Minibinder mutations against an AbiTii domain-containing protein

Target, an AbiTii domain-containing protein from Alphaproteobacteria: MSLLDDIIKAITETDEKTSSILRKCLVLAYQLKNDTLKAWVSKELNGYDRDEPDLPDFRRVGAPARGLFIGAFQQINDQPIPSALLKPEHQHFAETAMLTQPLVAYEAQDPTKNASIPWPANLVILYQSTFFDGDMAGTPRTFAGLDCRRGSYPHADFRT

Starting minibinder: MNAAFLLENLSSRQYRFLMYLLGKALAEEKDEDGGALFREFFEEIEEDDEIDDEEFQEKFRAFAKKLREALER

The predicted pose of the binder on its target:
């Protein structure tokens, strides 16, 4: 009972981090012998596998792609990159992101920075000649945004 | 969306899912009365798609109090 009361107080207080609350919940899950609660709390604290089939929907976020493009005499900031420009096997880099990291990784991010994931270097190189007929060098990033129509599917394995 | 908004949104959704799992776990420990309280709480929540986080927490606190009272009988 006092552990449950502590958890409820912690949830209603503004300053305690969710990771700290979940550590209390893990202890409670062991006391209750509840395997579902224990498993979920453990995954949130320790992270999910890259291809986790049981990733919660709220860890899948809509993730548009945008790029910084630099040419000889101009710079284009935040240029949208439509998923239709990508081969089917790459379209997810412009559509969804899966947040698979331990919760503390997201809590440790600089709150003033954009929540974005750079594309892998091989993907950038592959599509470099496609951007503006190769006239501009691109730095694509996948932005972890909210798309309520599509659910929440981020690619959190790639850090900003 | 900046990192602060991403974390806020993630935390809010984690909170809701935690409340669901915690409520279910507590109700399962007291099968008969807890099960009825659990269904009543989540039917009320599911009927209102527009519940903000403060309203959700208020309703969960009320549910938790009822459940603790049932467990202490």
């Amino acid at each position: 009972m006092s552990l449950l009361d502590d958890i409820i107080k912690a949830i209603t207080e503004t300053d305690e981090k969710t990771s700290s609350i979940l550590r209390k919940c893990l202890v409670l899950a062991y006391q209750l012998k509840n395997d579902t609660l224990k498993a979920w709390v453990s995954k949130e604290l320790n992270g999910y596998d890259r291809d986790e089939p049981d990733l919660p929907d709220f860890r899948r976020v809509g993730a548009p792609a945008r790029g910084l493009f630099i040419g000889a005499f101009q710079q284009i900031n935040d240029q949208p990159i439509p998923s239709a420009l990508l081969k089917p096997e790459h379209q997810h880099f412009a559509e969804t992101a899966m947040l698979t990291q331990p919760l503390v990784a997201y809590e440790a991010q600089d709150p003033t920075k954009n929540a974005s994931i750079p594309w892998p270097a091989n993907l950038v190189i592959l599509y470099q000649s496609t951007f503006f007929d190769g006239d501009m060098a691109g730095t694509p990033r996948t932005f972890a945004g909210l798309d309520c129509r599509r659910g929440s599917y981020p690619h959190a394995d790639f850090r900003t | 969306m900046n990192a602060a908004f991403l974390l806020e949104n993630l935390s809010s959704r984690q909170y809701r899912f935690l409340m669901y799992l915690l409520g279910k776990a507590l109700a399962e420990e007291k099968d008969e009365d807890g099960g009825a309280l659990f269904r009543e709480f989540f039917e009320e929540i599911e009927e209102d798609d527009e519940i903000d986080d403060e309203e959700f927490q208020e309703k969960f606190r009320a549910f938790a109090k009822k459940l603790r009272e049932a467990l202490e009988r």

The binder's first helix lay along a largely hydrophobic target surface, running from the loop around Pro111, past Tyr106, Phe58 and Trp40, to Leu32. Its third helix met target Asp5, Ile8 and Thr12. All structures and effects here came from computed predictions, not measurements.

Mutant 1. Leu6Ile, Phe17Leu and Gln57Glu were predicted to weaken binding. Ile6 kept target Ala115 but lost Leu99 and Ala144, perhaps because its early branch shortened its reach. Leu17 still lay against target Trp40 and Phe58, and position 57 remained peripheral.

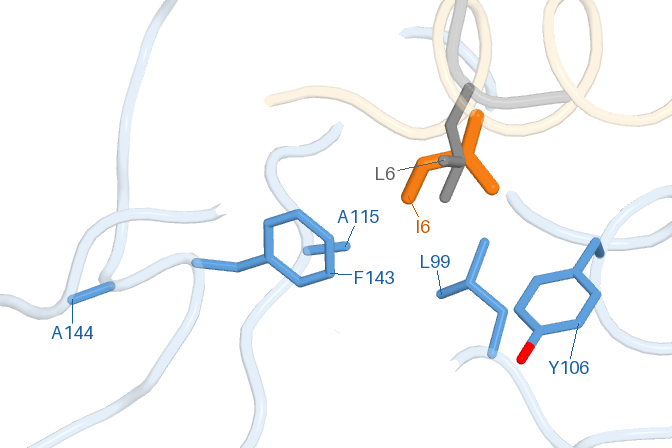
Leu6Ile near target Leu99, Ala115 and Ala144, with the old side chain gray, the new one orange and target residues blue. Throughout, dashed lines are the polar contacts of just the one model drawn; the description keeps to bonds found in a majority of the models.

Mutant 2. Asn9Tyr with Phe17Lys came out ahead in the prediction and became the running best. Asn9 had only grazed the target, whereas Tyr9 packed against its Phe58, Val61 and Leu146 and hydrogen-bonded to the Phe58 backbone. Lys17 kept target Trp40, exchanged Phe58 for Phe158 and bonded to the Thr160 backbone. Binder Tyr20 and Ile45 also engaged this C-terminal tail, so either mutation may have helped by widening the interface.

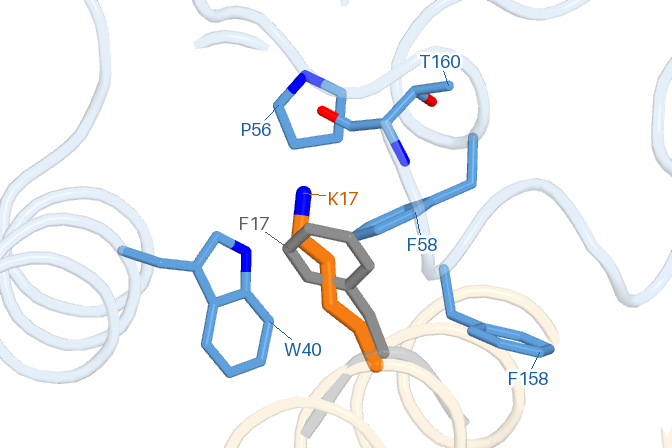
Phe17Lys with target Trp40, Phe58, Phe158 and Thr160.

Mutant 3. With Asn2Thr and Lys17Gln, computed binding went down. Position 2 stayed marginal, while Gln17 kept only target Trp40, losing Phe158 and Thr160. Lysine's longer, charged side chain may have been better suited to reaching the tail.

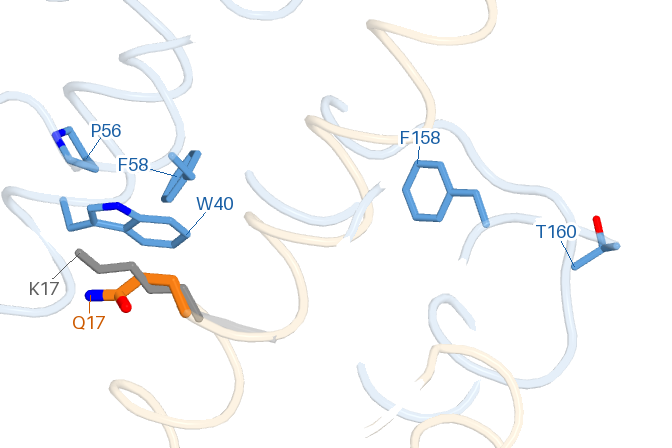
Lys17Gln with target Trp40, Phe158 and Thr160.

Mutant 4. Met1Ser, Phe5Asp and Gln14Thr were expected to enhance affinity, and all were carried forward. Ser1 left target residues 144–146 for Thr112 and a hydrogen bond to the Pro111 backbone. Asp5 replaced a hydrophobic ring that had no steady partner. Thr14 kept target Thr18 and Trp40 but gave up Phe58, Leu103 and a bond to Glu44, while binder Leu10 picked up Leu103. The contacts did not clearly explain the gain.

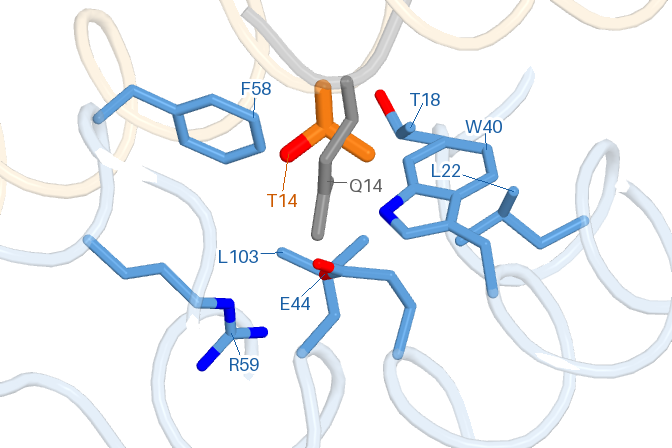
Gln14Thr with target Thr18, Trp40, Glu44 and Leu103.

Mutant 5. Lys17Val, Glu46Tyr and Phe60Leu fell far behind in the prediction. The short Val17 missed target Phe158, and neutral Tyr46 lost the salt bridge to target Arg159. Binder Arg13 also lost its bridge to target Asp157, suggesting a looser hold on the whole tail. Leu60 still touched target Ile11.

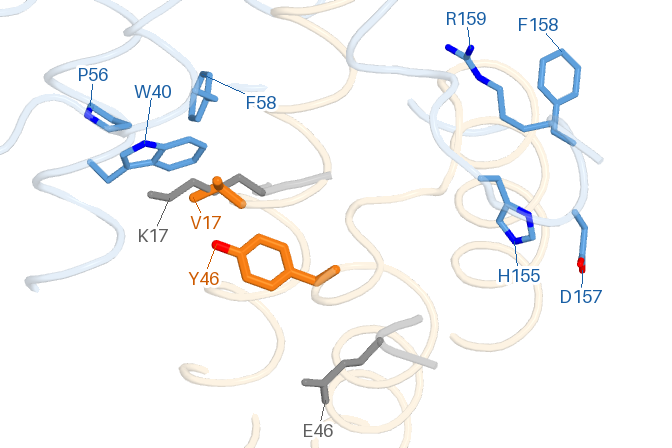
Lys17Val and Glu46Tyr with target Trp40, Phe158 and Arg159.

Mutant 6. Ala4Glu, Leu18Asn and Phe56Gly were predicted to weaken binding greatly. Leu18 had sat among target Ile11, Leu22, Cys25 and Trp40. Asn18 kept only Leu22 and Trp40, and its amide was probably a poor match for such nonpolar surroundings. Gly56 lost target Phe158, and Glu4 only brushed target Pro111.

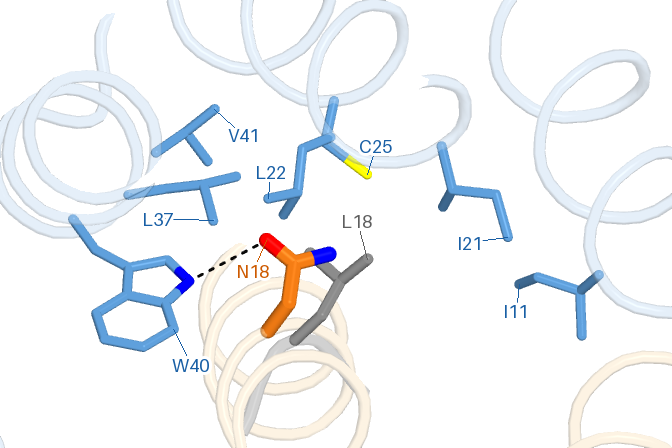
Leu18Asn with target Ile11, Leu22, Cys25 and Trp40.

Mutant 7. For Leu18Tyr, Leu21Ile and Leu22Phe, computed binding dropped sharply. Tyr18 traded target Ile11 and Leu22 for Leu37, which Ile21 also reached. Phe22 turned glancing contacts into packing against target Leu4, Leu28, Leu32 and Leu37. However, binder Ala25 and Leu26 lost their partners, so the added bulk may have disturbed the helix's seating.

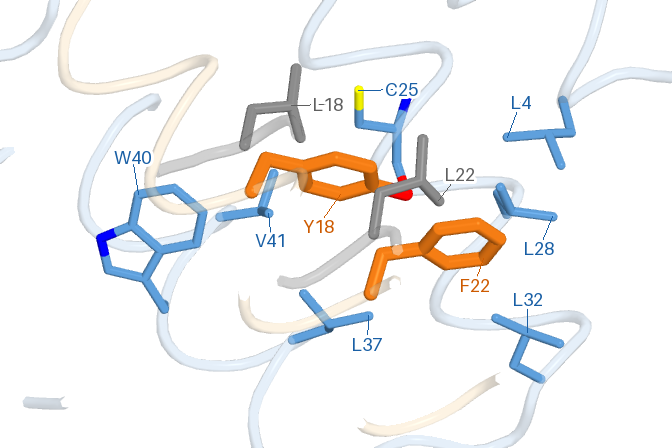
Leu18Tyr and Leu22Phe with target Leu4, Cys25, Leu28, Leu37 and Trp40.

Mutant 8. Tyr15Trp, Leu18Val and Phe60Ala were predicted to be very harmful. Trp15 lacked tyrosine's hydroxyl and lost the hydrogen bonds to the target backbone at Ala10 and Ile11, along with packing on Thr18 and Ile21. Val18 retained only target Trp40, and Ala60 no longer reached target Ile11. All three thinned the packing around that isoleucine's part of the site.

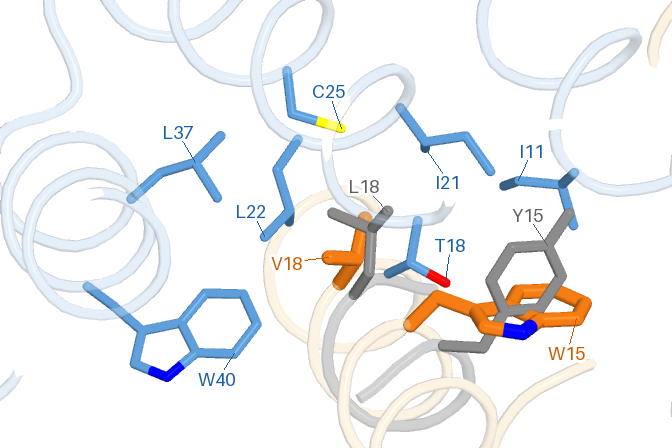
Leu18Val and Tyr15Trp with target Ile11, Thr18, Ile21 and Trp40.

Mutant 9. Leu18Val, Leu21Tyr and Leu26Phe were expected to reduce affinity. Tyr21 added target Thr36 and Leu37, and Phe26 added target Leu28 and Leu32. These gains apparently could not offset losses elsewhere, including at Val18, which fell short of target Ile11 and Leu22.

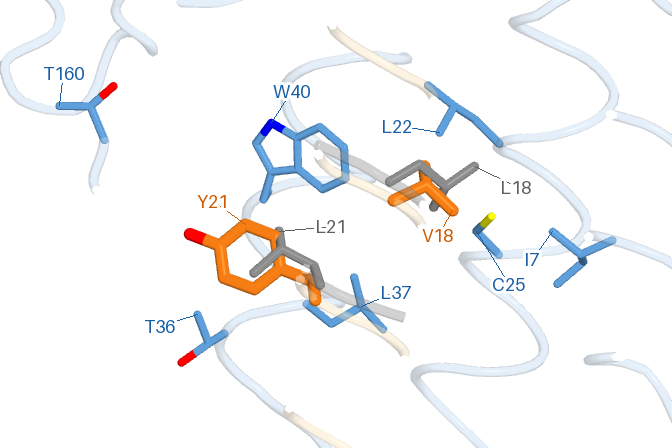
Leu18Val and Leu21Tyr with target Leu22, Thr36, Leu37 and Trp40.

Mutant 10. The prediction put Ala3His with Phe60Leu behind the running best. His3 gave up alanine's backbone bond to target Lys113 but bonded to Tyr106 and Gln109. Binder Ala4 and Leu6 lost target Pro111 and Tyr106 respectively, so the ring may have displaced its neighbors. Leu60 kept target Ile11 and added Thr12.

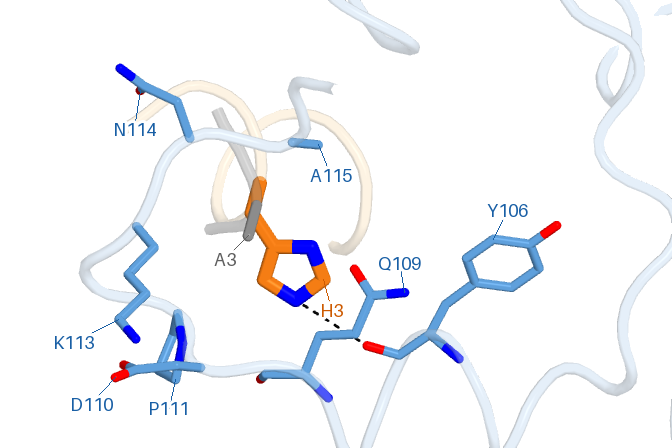
Ala3His with target Tyr106, Gln109, Pro111 and Lys113.

Mutant 11. Lys24Arg, Ile45Glu and Phe60Met lowered computed binding. Position 24 had no steady target contact either way. Glu45 lost the nonpolar contact that isoleucine had made with target Phe158, and Met60 lost target Ile11. Either loss could have contributed.

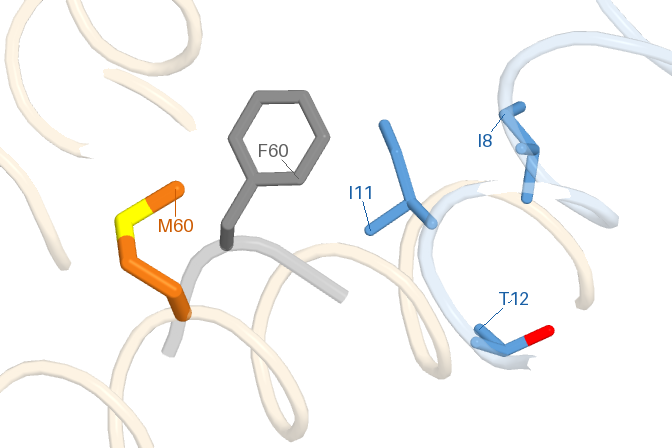
Phe60Met with target Ile8, Ile11 and Thr12.

Mutant 12. Leu6Met, Ser12Thr and Arg13Tyr were predicted to be harmful. Met6 packed much as leucine had, against target Leu99 and Tyr106, and position 12 stayed off the interface. Tyr13 kept target Phe58 and Tyr153 but could not form the salt bridge to Asp157, a plausible cost. Binder Ile45 and Phe56 also lost target Phe158.

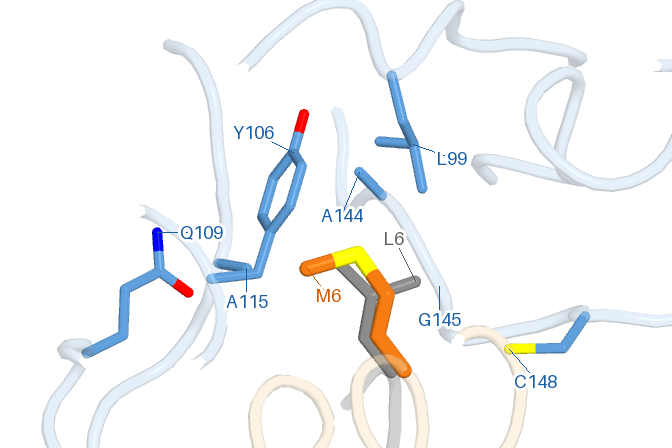
Leu6Met with target Leu99, Tyr106, Ala144 and Gly145.

Mutant 13. Tyr20Arg, Asp49Glu and Phe60Met came out behind in the prediction. Tyr20 had packed against target Phe158 and Arg159, whereas Arg20 held neither, possibly repelled by the latter. Glu49 had no steady partner, and Met60 moved from target Ile11 to Phe158. The binder's pose also shifted, making individual effects hard to read.

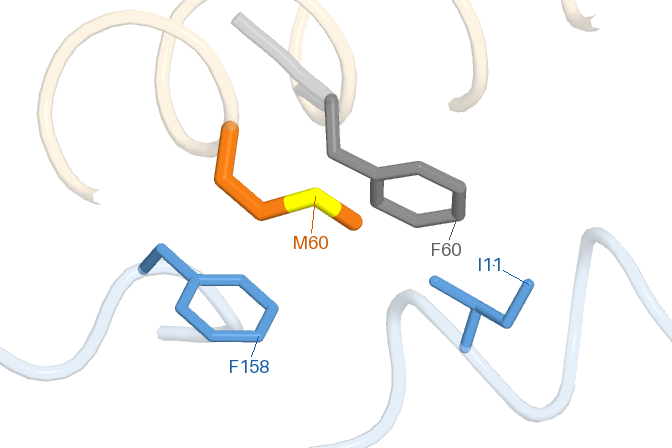
Phe60Met with target Ile11 and Phe158, the old binder overlaid on the new pose.

Mutant 14. Leu22Ile, Leu26Gly and Glu46Gln were expected to reduce affinity substantially. Ile22 gained packing on target Leu28, but Gly26 lost target Leu4, and glycine also tends to destabilize helices. Gln46 had glutamate's shape without its charge and lost the salt bridge to target Arg159.

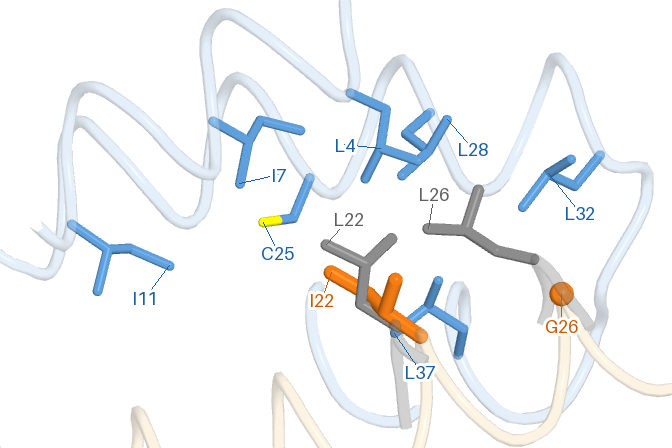
Leu22Ile and Leu26Gly with target Leu4, Leu28 and Leu32.

Mutant 15. Computed binding went down with Lys17Leu, Glu46Asp and Asp49Tyr. Leu17 kept target Trp40 and Phe58 and added Pro56 but, like glutamine and valine, missed Phe158. The shorter Asp46 lost target Arg159, and Tyr49 found no partner. Again, the losses centered on the target's tail.

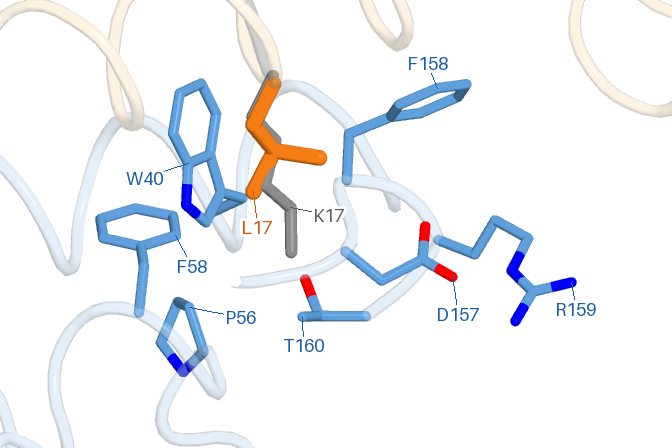
Lys17Leu with target Trp40, Pro56, Phe58 and Phe158.

Mutant 16. Arg13Ala, Ile45Leu and Arg68Phe were predicted to weaken binding. Ala13 kept target Phe58 but lost Tyr153 and the Asp157 salt bridge. Phe68 touched target Asp5 without pairing with its charge, as arginine had. Leu45 lost target Phe158 despite being hydrophobic, hinting that shape mattered there.

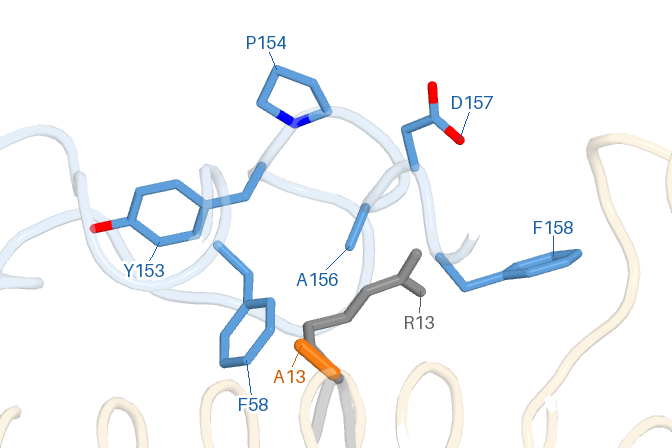
Arg13Ala with target Phe58, Tyr153 and Asp157.

Mutant 17. Asn2Ser, Asp49Glu and Gln57Lys were predicted to be helpful and gave the new running best. Ser2 kept the hydrogen bond to the target Ala115 backbone and added one to Asn114. The longer Glu49 and Lys57 turned glancing contacts into packing on target His155 and Thr12, respectively, although binder Phe60 lost target Ile11. Glu49 had made no such contact in mutant 13, so its role probably depended on context.

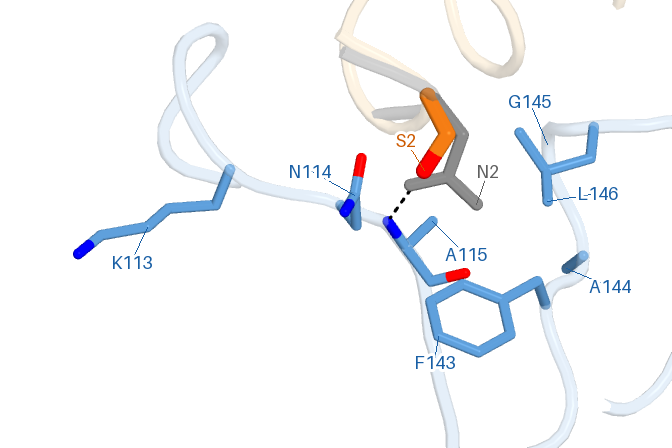
Asn2Ser with target Asn114, Ala115 and Gly145.

Mutant 18. Ser2Pro, Ala4Leu and Glu46Asp were predicted to be harmless but no improvement, and were not kept. Pro2 lost serine's hydrogen bonds while packing against target Asn114, Gly145 and Leu146. Leu4 only grazed target Pro111. Unlike in mutant 15, Asp46 preserved the salt bridge to target Arg159, though it lost His155.

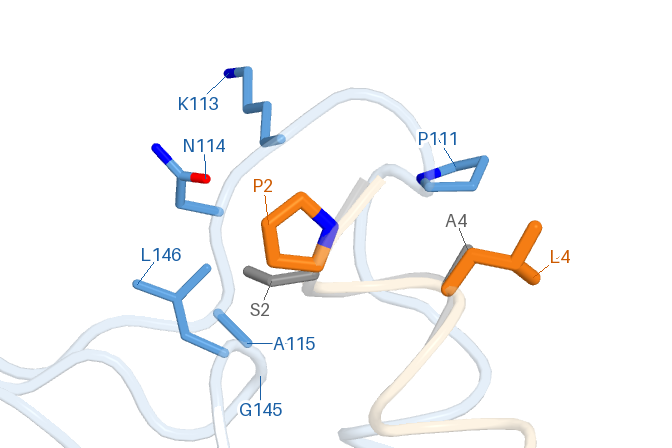
Ser2Pro and Ala4Leu with target Pro111, Asn114, Gly145 and Leu146.

The best design overall was mutant 17, which combined its mutations with those of mutants 2 and 4. It had a confidently modelled interface and was predicted to bind far more strongly than the start.

Final sequence: SSAADLLEYLSSRTYRKLMYLLGKALAEEKDEDGGALFREFFEEIEEDEEIDDEEFKEKFRAFAKKLREALER

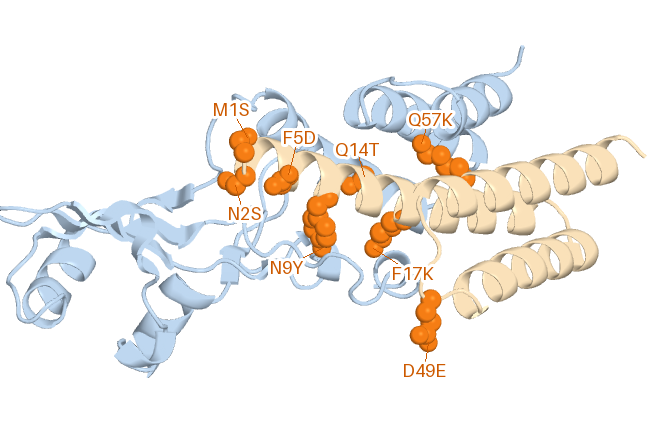
The final complex, with the target pale blue, the binder pale orange and side chains that differ from the start as orange spheres.

Since mutations always came in groups, the preferences at single positions were inferences. The predictions favored a hydrophobic face on the first helix, with binder Leu6 and Leu10 against target Leu99 and Tyr106, and Leu18 among target Ile11, Leu22, Cys25 and Trp40. Tyrosines at binder positions 9 and 15 combined packing with hydrogen bonds to the target backbone, and small residues suited positions 1–3 and 14.

The predictions also favored holding the target's tail. Binder Lys17, Tyr20, Ile45 and Phe56 surrounded target Phe158, while Arg13 and an acidic residue 46 paired with target Asp157 and Arg159. Binder Arg68 supplied another salt bridge, to target Asp5. The changes to avoid, by these predictions, were replacing Leu18, Lys17 or Phe60, removing those paired charges, and putting glycine at packing positions. Aromatic rings at binder positions 21, 22 and 26 added contacts, but never in a mutant with stronger computed binding.